# A helical minibinder at the surface of RsmG

The target was the 16S rRNA (guanine(527)-N(7))-methyltransferase RsmG from Finegoldia magna: MSNLRGYKFCGVFPAIPIKIARNDLKFTLLDSLRKRVDFLKDVIDELQLTNIKAVHERAEECTRTAEYREQYDYCISRAVSKLDTLAEFCLPFVKVGGYMIAMKGKSDETDVGENAIKILGGKIEQTIDYKIDDEDRSLVIIKKIKETPNKYPRGGGKPKKNPL

The starting design was an 81-residue minibinder: MSEEDDYEEFLEKMRKIARGQIKRVKEAIAEFDEEDAAEFLEASLAAFELSVGVFLTTEEGLEAYLQKFLEVIRIAKRYFG

This is the structural model for those sequences.
Amino acid sequence: MSNLRGYKFCGVFPAIPIKIARNDLKFTLLDSLRKRVDFLKDVIDELQLTNIKAVHERAEECTRTAEYREQYDYCISRAVSKLDTLAEFCLPFVKVGGYMIAMKGKSDETDVGENAIKILGGKIEQTIDYKIDDEDRSLVIIKKIKETPNKYPRGGGKPKKNPL
Amino acid sequence: MSEEDDYEEFLEKMRKIARGQIKRVKEAIAEFDEEDAAEFLEASLAAFELSVGVFLTTEEGLEAYLQKFLEVIRIAKRYFG
């Protein structure tokens, strides 16, 4: 416990602003695009950020390994896809008792993703609505209440093609 | 005024400053390809709101954050501009 002086986070690009604001947090940044990983490594180096690494990984592949699966207290991602798809990629990273935080545009997406989240071991605990330049936004806070079944995330692009 | 009213007034001042800086971010990423620009802007806006409301409680903290984030944007220009 004492060697975990901050919570372990995984995420993608939106984690950099959070890391700058809270340099005490420990991050692993994952991106499947080499160009973005190289950019993140330059940011880490030039801003001299500590307790953070950028890795070139596909979420649906690496969360099948013990190194990544259910090893993080938080997973933070921007929802460019539907919440059900995003949850299949993100919830396998999260420890039971931890959280997935989805940054999304406001819509009825919460209802669409609720069944997928339940299947994946999560439960929506809170939705925080806000506005940016008159555009509706929300944060969906999802608690990991039980382990994600081993068959998830599904391969072959199924999370996007046929969301849960 | 109560302490809660003073805190809300402070947060509104901080949000006003952050919104002004979002305009500078939009200008800095104007030359990025459309998909990358959208990703940067969305992440930046959400993180500003989170940082003001959750992580940053001082005007000095917000100013230091914005300076560092503008440097992130300058670095991004090498890859996406």
């Amino acid at each position: 416990m004492s060697n975990l002086r901050g919570y372990k986070f995984c995420g993608v690009f939106p984690a950099i602003p959070i890391k700058i604001a809270r340099n005490d947090l420990k991050f692993t940044l994952l991106d499947s695009l080499r160009k973005r990983v190289d950019f993140l490594k330059d940011v880490i180096d030039e801003l001299q950020l500590t307790n953070i690494k950028a890795v070139h990984e596909r979420a649906e592949e690496c969360t099948r390994t013990a190194e990544y699966r259910e090893q993080y207290d938080y997973c933070i991602s921007r929802a460019v896809s539907k919440l059900d798809t995003l949850a299949e990629f993100c919830l396998p990273f999260v420890k039971v008792g931890g959280y997935m935080i989805a940054m999304k545009g406001k819509s009825d997406e919460t209802d669409v993703g609720e069944n997928a989240i339940k299947i994946l071991g999560g439960k929506i605990e809170q939705t925080i609505d806000y506005k940016i330049d008159d555009e509706d936004r929300s944060l969906v806070i999802i608690k990991k209440i039980k382990e994600t079944p081993n068959k998830y995330p599904r391969g072959g692009g199924k999370p996007k093609k046929n969301p849960l | 005024m109560s302490e809660e009213d003073d805190y809300e007034e402070f947060l509104e001042k901080m949000r006003k400053i952050a919104r002004g800086q979002i305009k500078r971010v939009k200008e800095a990423i104007a030359e990025f390809d459309e998909e990358d620009a959208a990703e940067f802007l969305e992440a930046s806006l959400a993180a500003f709101e989170l940082s003001v409301g959750v992580f940053l409680t001082t005007e000095e903290g917000l100013e230091a954050y914005l300076q560092k984030f503008l440097e992130v944007i300058r670095i991004a220009k090498r890859y996406f501009g």

The site on the target comprised a nonpolar patch (F13, P14, P17, I20, A21, F39 and V43), a charged helical rim (K35, R36, D38, D42 and E46) and a stretch of sheet (R78, M103, Y130, I132, R137 and L139). Binder helix 2 spanned the patch and the sheet, while helix 3 followed the patch and the rim.

All structures and binding effects described here were computed rather than measured. Each design was made from the running best, initially the starting design, and compared with it.

## The sheet and the helical rim

E42R/L50P was evaluated for its effect on binding, and the prediction was strongly unfavorable. Binder E42 had formed a salt bridge with target R137, and binder L50 had rested against target M103 and L139. The variant could not be placed reliably on the target. Charge reversal and a proline within helix 2 were both plausible causes.

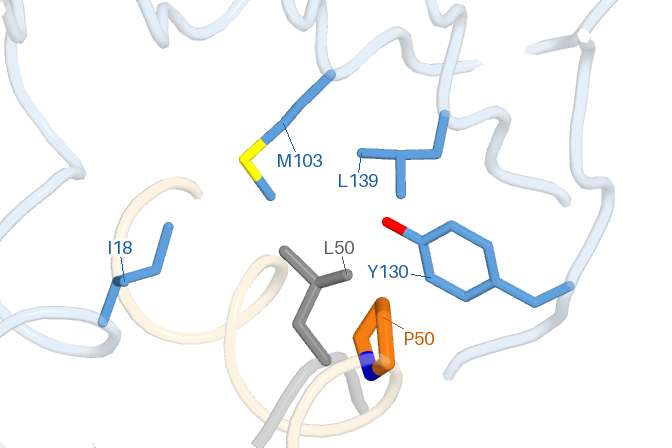
L50P near target I18, M103, Y130 and L139, with the old side chain gray, the new one orange and target residues blue, as in all close-ups. Dashes in these pictures mark polar contacts in a single prediction; the description keeps to bonds found in a majority of the models.

For variant Y79L/F80H, predicted affinity was far lower than for the running best. In helix 3, Y79 had lain along target K35, D38, F39 and D42, hydrogen-bonding to K35 and D42, while F80 had covered target K35, R36 and F39. No dependable binding arrangement emerged, perhaps because leucine and the smaller, more polar histidine together covered too little of the rim.

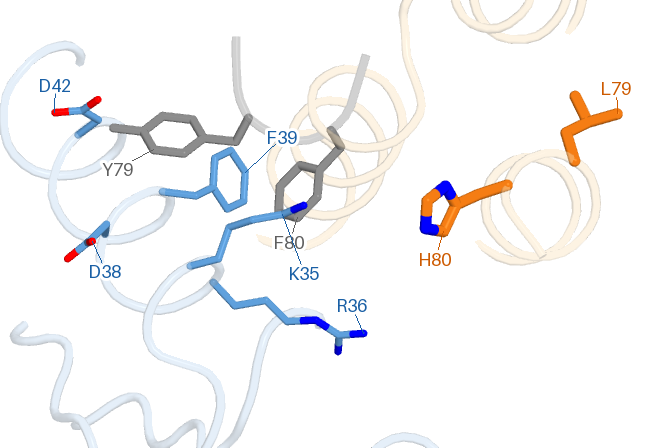
Y79L/F80H laid onto the earlier design's pose, with target K35, R36, D38, F39 and D42.

Where F40L/I75W was made, modelled affinity fell steeply. F40 in helix 2 had touched target F13 and F39, and I75 in helix 3 had fitted against target F39, V43 and E46. The new complex was too uncertain to interpret. Leucine removed an aromatic partner for the target's rings, and tryptophan may have been too bulky.

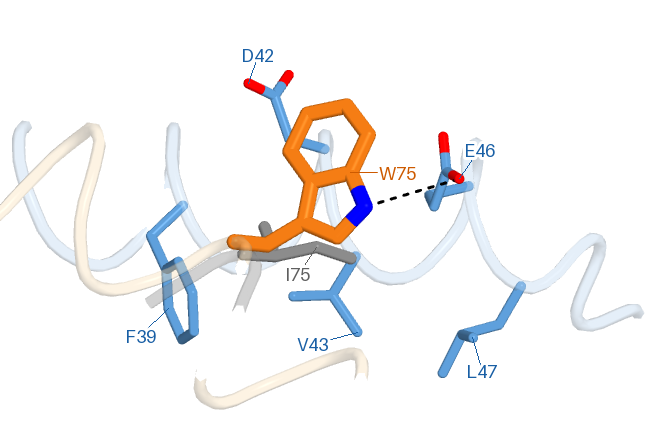
I75W beside target F39, D42, V43, E46 and L47.

When it came to Y65E/I75T, predicted binding got much worse. Both mutations lay in helix 3, where Y65 had covered target P17, I20 and A21, and I75 had met target F39, V43 and E46. The variant found no convincing position, plausibly because charged and polar groups were poor partners for this largely nonpolar surface.

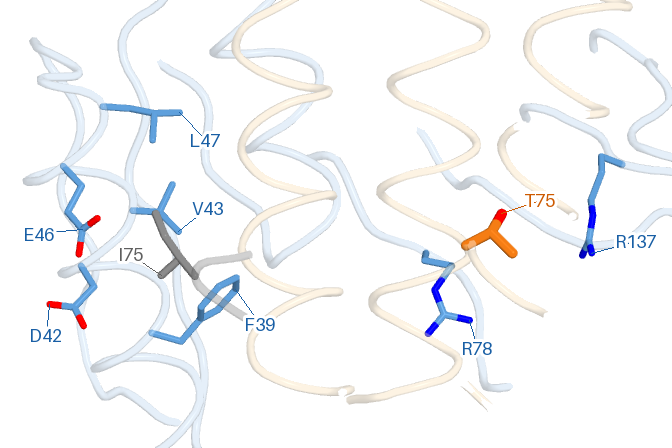
I75T laid onto the earlier design's pose, with target residues including F39, V43 and E46.

## Helix 2 and the nonpolar patch

F40Y/S44M could be called a winner for predicted binding, and it became the running best. At binder position 40, tyrosine kept the contact with target F39 and exchanged F13 for P14 and R36. Binder S44 had made no consistent contact, whereas methionine reached target P14, P17 and F39. Its flexible, nonpolar chain probably filled unused space, although the contributions of the two mutations were not separated.

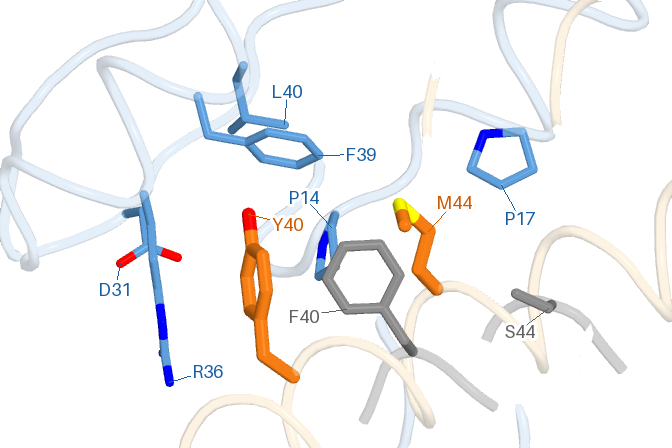
F40Y/S44M with the old binder laid onto the new pose, among target residues including P14, P17, R36 and F39.

K26F/A76G was assessed next, and the computed verdict was strongly unfavorable. Position 26 in helix 1 had no steady partner in either the running best or the variant. In helix 3, A76 had sat against target F39, which glycine only grazed, and binder Y40 and M44 also lost that ring. Removing the methyl group may have loosened both the helix and the packing around target F39.

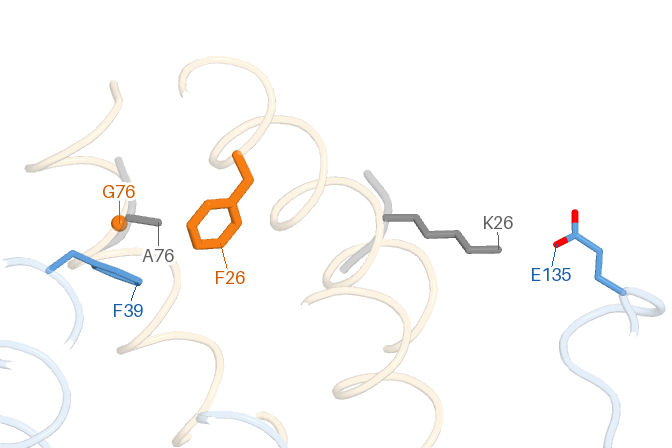
A76G and K26F with target F39 and E135.

Variant E49K/L50A had a predicted affinity similar to that of the running best, which was retained. Binder E49 had touched target I132 and paired with R137; lysine paired with target D133 instead, while lying near the like charge of R137. Shortening binder L50 kept target Y130 but gave up M103 and L139. Either these sheet contacts contributed little or the new salt bridge offset their loss.

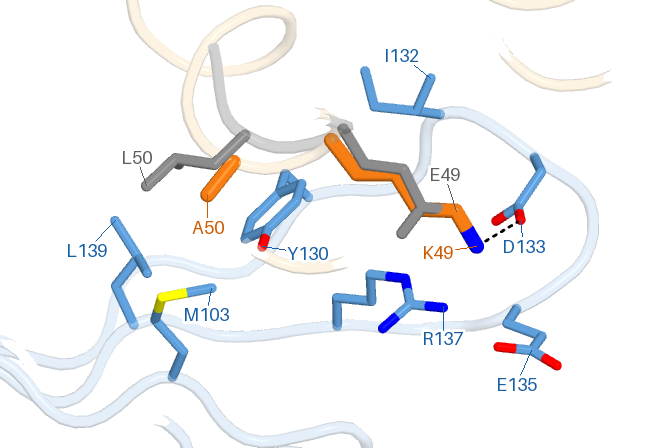
E49K/L50A with target residues including M103, Y130, D133, R137 and L139.

With Y40Q/S51L in place, expected affinity dropped sharply. Binder Q40 met target F13 and R36 but lacked tyrosine's contacts with P14 and F39. Further along helix 2, S51 had hydrogen-bonded to the backbone of target P17, and leucine replaced this with nonpolar contact to P17 and I18. Loss of the ring, crowding by leucine or both may have disturbed the fit.

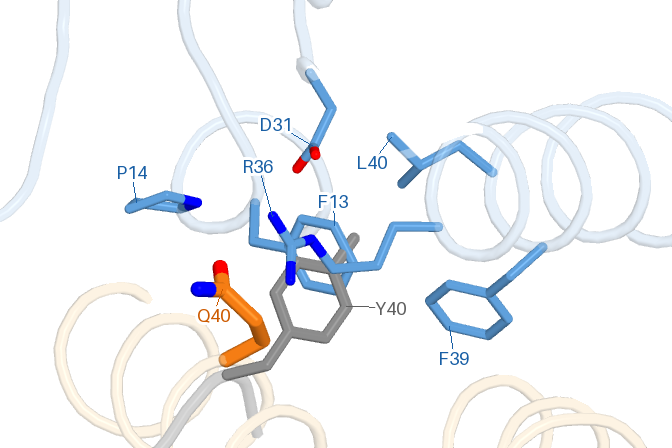
Y40Q among target residues including F13, P14, R36 and F39.

As for L50Q/F80Y, predicted binding stayed about where it was, and the mutations were not kept. Binder Q50 retained leucine's contact with target M103 and formed hydrogen bonds to target R78, Y130 and the backbone of S138. Binder Y80 kept target K35 but lost R36 and F39. The sheet appeared able to accept a polar partner, though gains there could have masked a loss at the rim.

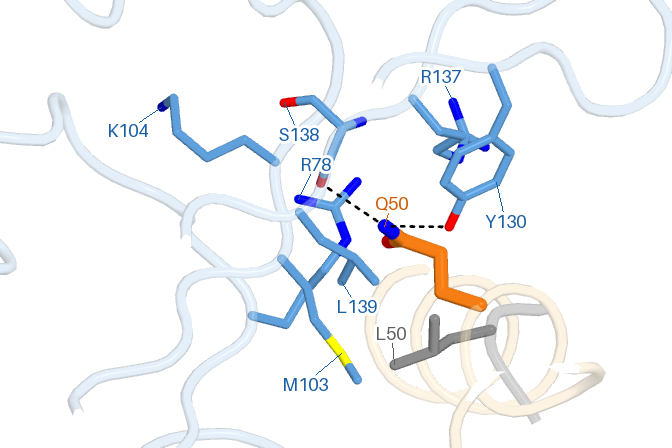
L50Q with target residues including R78, M103, Y130, R137 and S138.

On evaluation of Y40F/E49P, the predicted effect on binding was highly unfavorable. Without its hydroxyl, binder residue 40 returned to target F13 and F39, leaving P14 and R36. Proline lost the contacts of binder E49 with target I132 and R137. Since a design with lysine there had been tolerated, distortion of helix 2 seemed a likelier contributor than loss of the negative charge.

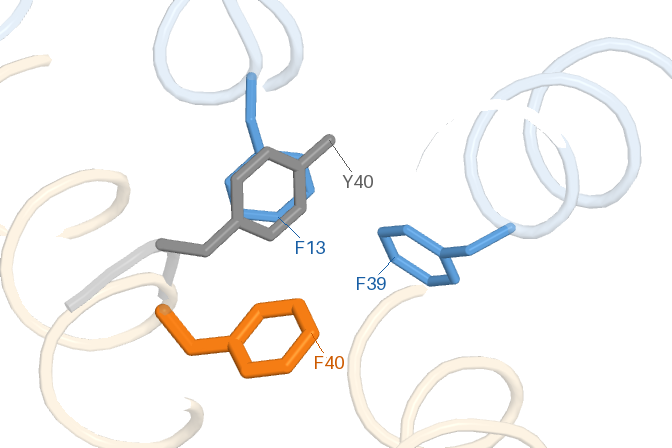
Y40F with the old binder laid onto the new pose, beside target F13 and F39.

## The binder loop and the adjoining helices

D36N/Y79F was best called neutral for predicted binding, and it was not carried forward. D36, in the binder loop before helix 2, had only brushed target R36, and asparagine made no lasting contact. Binder F79 lost tyrosine's hydrogen bond to target D42 but still lay against D38, F39 and D42, suggesting that the ring mattered more than its hydroxyl.

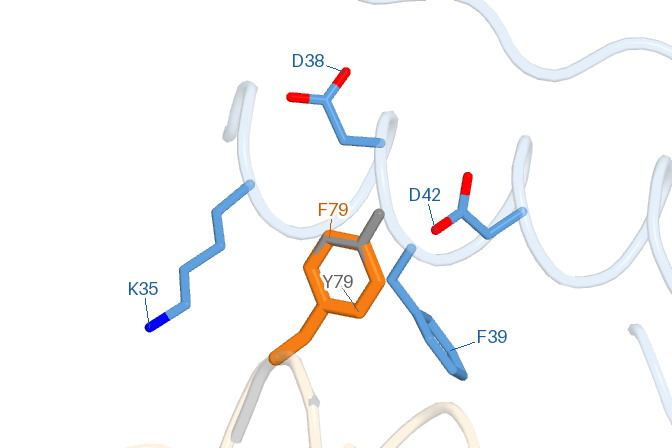
Y79F beside target K35, D38, F39 and D42.

Variant Y40D/F48I showed lower computed affinity than the running best. Binder D40 formed a salt bridge with target R36 and touched F13, but abandoned P14 and F39. Position 48 in helix 2 contacted target P17 with either side chain. Further salt bridges appeared elsewhere, yet charge pairing apparently did not make up for the lost aromatic packing.

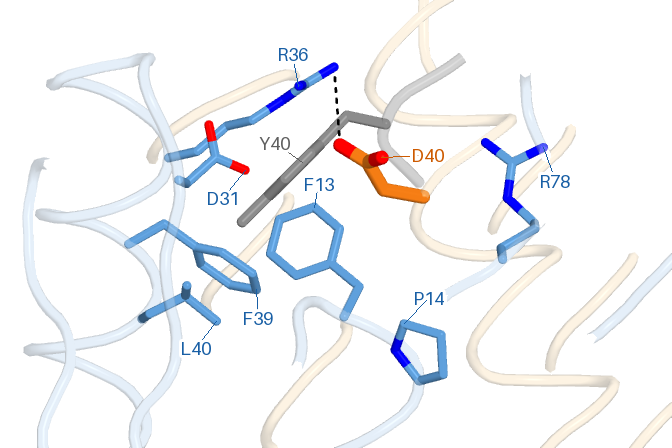
Y40D among target residues including F13, P14, R36 and F39.

Where D36G/V54E was introduced, predicted affinity climbed, giving a new running best. Binder G36 only skimmed target R36, as aspartate had, and position 54 in helix 2 had no steady partner before or after. Binder E34 gained a salt bridge with target K35, while binder S51, F55 and Y65 each lost an interaction. A more flexible loop may have helped, but the contacts did not clearly explain the gain.

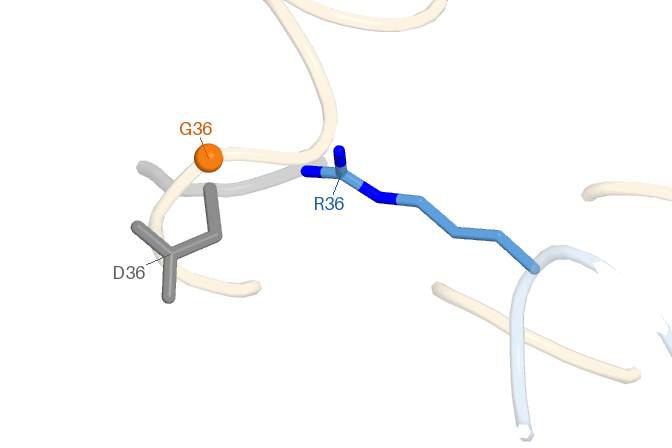
D36G beside target R36.

A43G/S51V counted as a winner for modelled binding, and both helix 2 mutations were carried forward. Binder A43 had leaned on target R78, whereas glycine only grazed target F13 and R78. Binder S51, by then in marginal contact with target P17, I18 and A21, became a valine seated against A21. Binder A47, F48 and E54 gained target M103, I20 and Y130, respectively, as other contacts lapsed, suggesting that the helix had resettled.

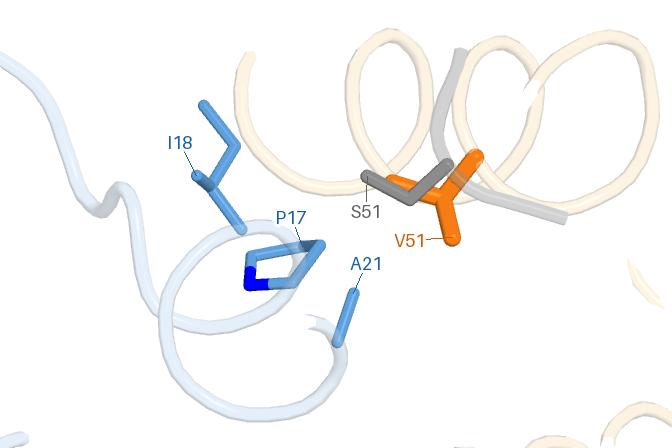
S51V beside target P17, I18 and A21.

M44A/E54A was examined, and the call on predicted binding was strongly unfavorable. Binder M44 had spanned target P14, P17 and F39; alanine reached only F13 and P17. Binder position 54 lost target Y130, and binder Y40 lost target P14. A gap over the nonpolar patch was a likely cost, although the effect of E54A could not be set apart.

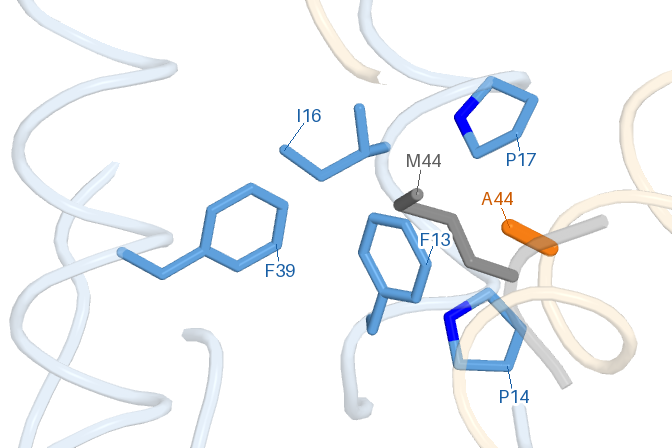
M44A with target F13, P14, I16, P17 and F39.

For variant E34Q/G36S, expected affinity was lower than for the running best. Neutral glutamine lost the salt bridge between binder E34 and target K35. The backbone of binder G36 had hydrogen-bonded to target R36 in the running best, whereas serine scarcely reached it. The loop's charge, its conformational freedom or both may therefore have suited this basic end of the rim.

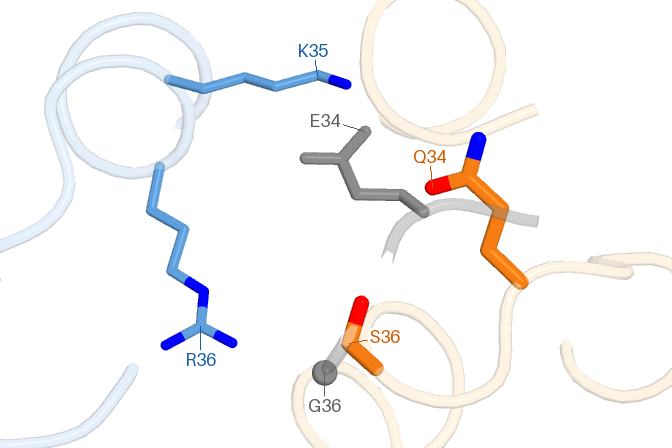
G36S and E34Q beside target K35 and R36.

Where M44S/E54V restored two starting residues, modelled affinity fell a long way. Binder S44 touched target P14 and P17 and hydrogen-bonded to the P14 backbone, but lacked methionine's reach to F39. Binder V54 lost target Y130. As with the alanine pair, both aromatic partners were lost together, and the new hydrogen bond apparently did not compensate.

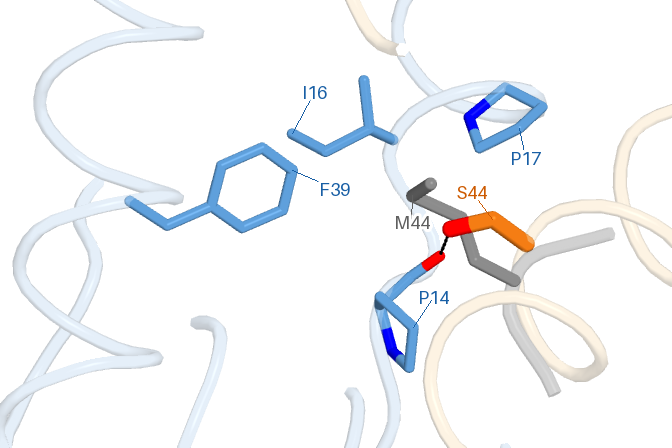
M44S with target P14, I16, P17 and F39.

In the case of Y40F/M44K, predicted binding became much worse. Binder F40 kept target R36 and F39 but exchanged P14 for F13. Of methionine's partners on the target, lysine retained only P17. Although similar in length to methionine, it carried a charge that was probably costly to bury here, and the missing tyrosine hydroxyl may also have contributed.

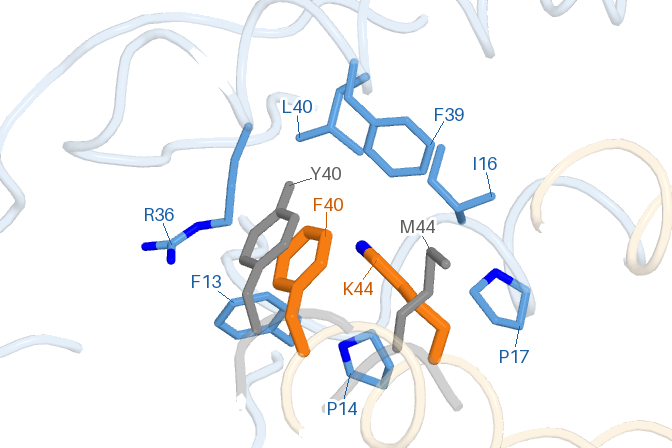
Y40F/M44K among target residues including F13, P14, P17, R36 and F39.

## The whole interface

The best design overall carried D36G/F40Y/A43G/S44M/S51V/V54E: MSEEDDYEEFLEKMRKIARGQIKRVKEAIAEFDEEGAAEYLEGMLAAFELVVGEFLTTEEGLEAYLQKFLEVIRIAKRYFG

It was predicted to bind far better than the starting design, and its interface was modelled with confidence.

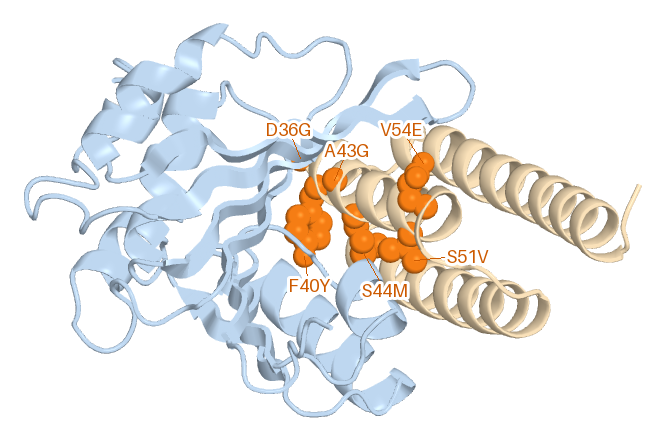
The final complex, with the target pale blue, the binder pale orange and side chains that differ from the start as orange spheres.

The predictions favored covering target P14, P17 and F39 with binder Y40 and M44, an aromatic ring beside a long, uncharged side chain. Every design that replaced either fared worse, though each carried two mutations. They also favored compact G43 with V51, and G36 with E54, alongside an acidic binder E34 facing target K35.

On helix 3, the favored designs kept Y65, I75, A76 and aromatic rings at 79 and 80, with binder R78 paired to target D42 and E46. The hydroxyl of binder Y79 appeared dispensable, and binder positions 49 and 50 accepted varied chemistry opposite the sheet.

The predictions disfavored designs with proline in helix 2, glycine at binder position 76, tryptophan or threonine at 75, or a short or charged residue at 44. They also disfavored giving up contact with target F39 at binder positions 40 and 44, even when new salt bridges or hydrogen bonds formed instead.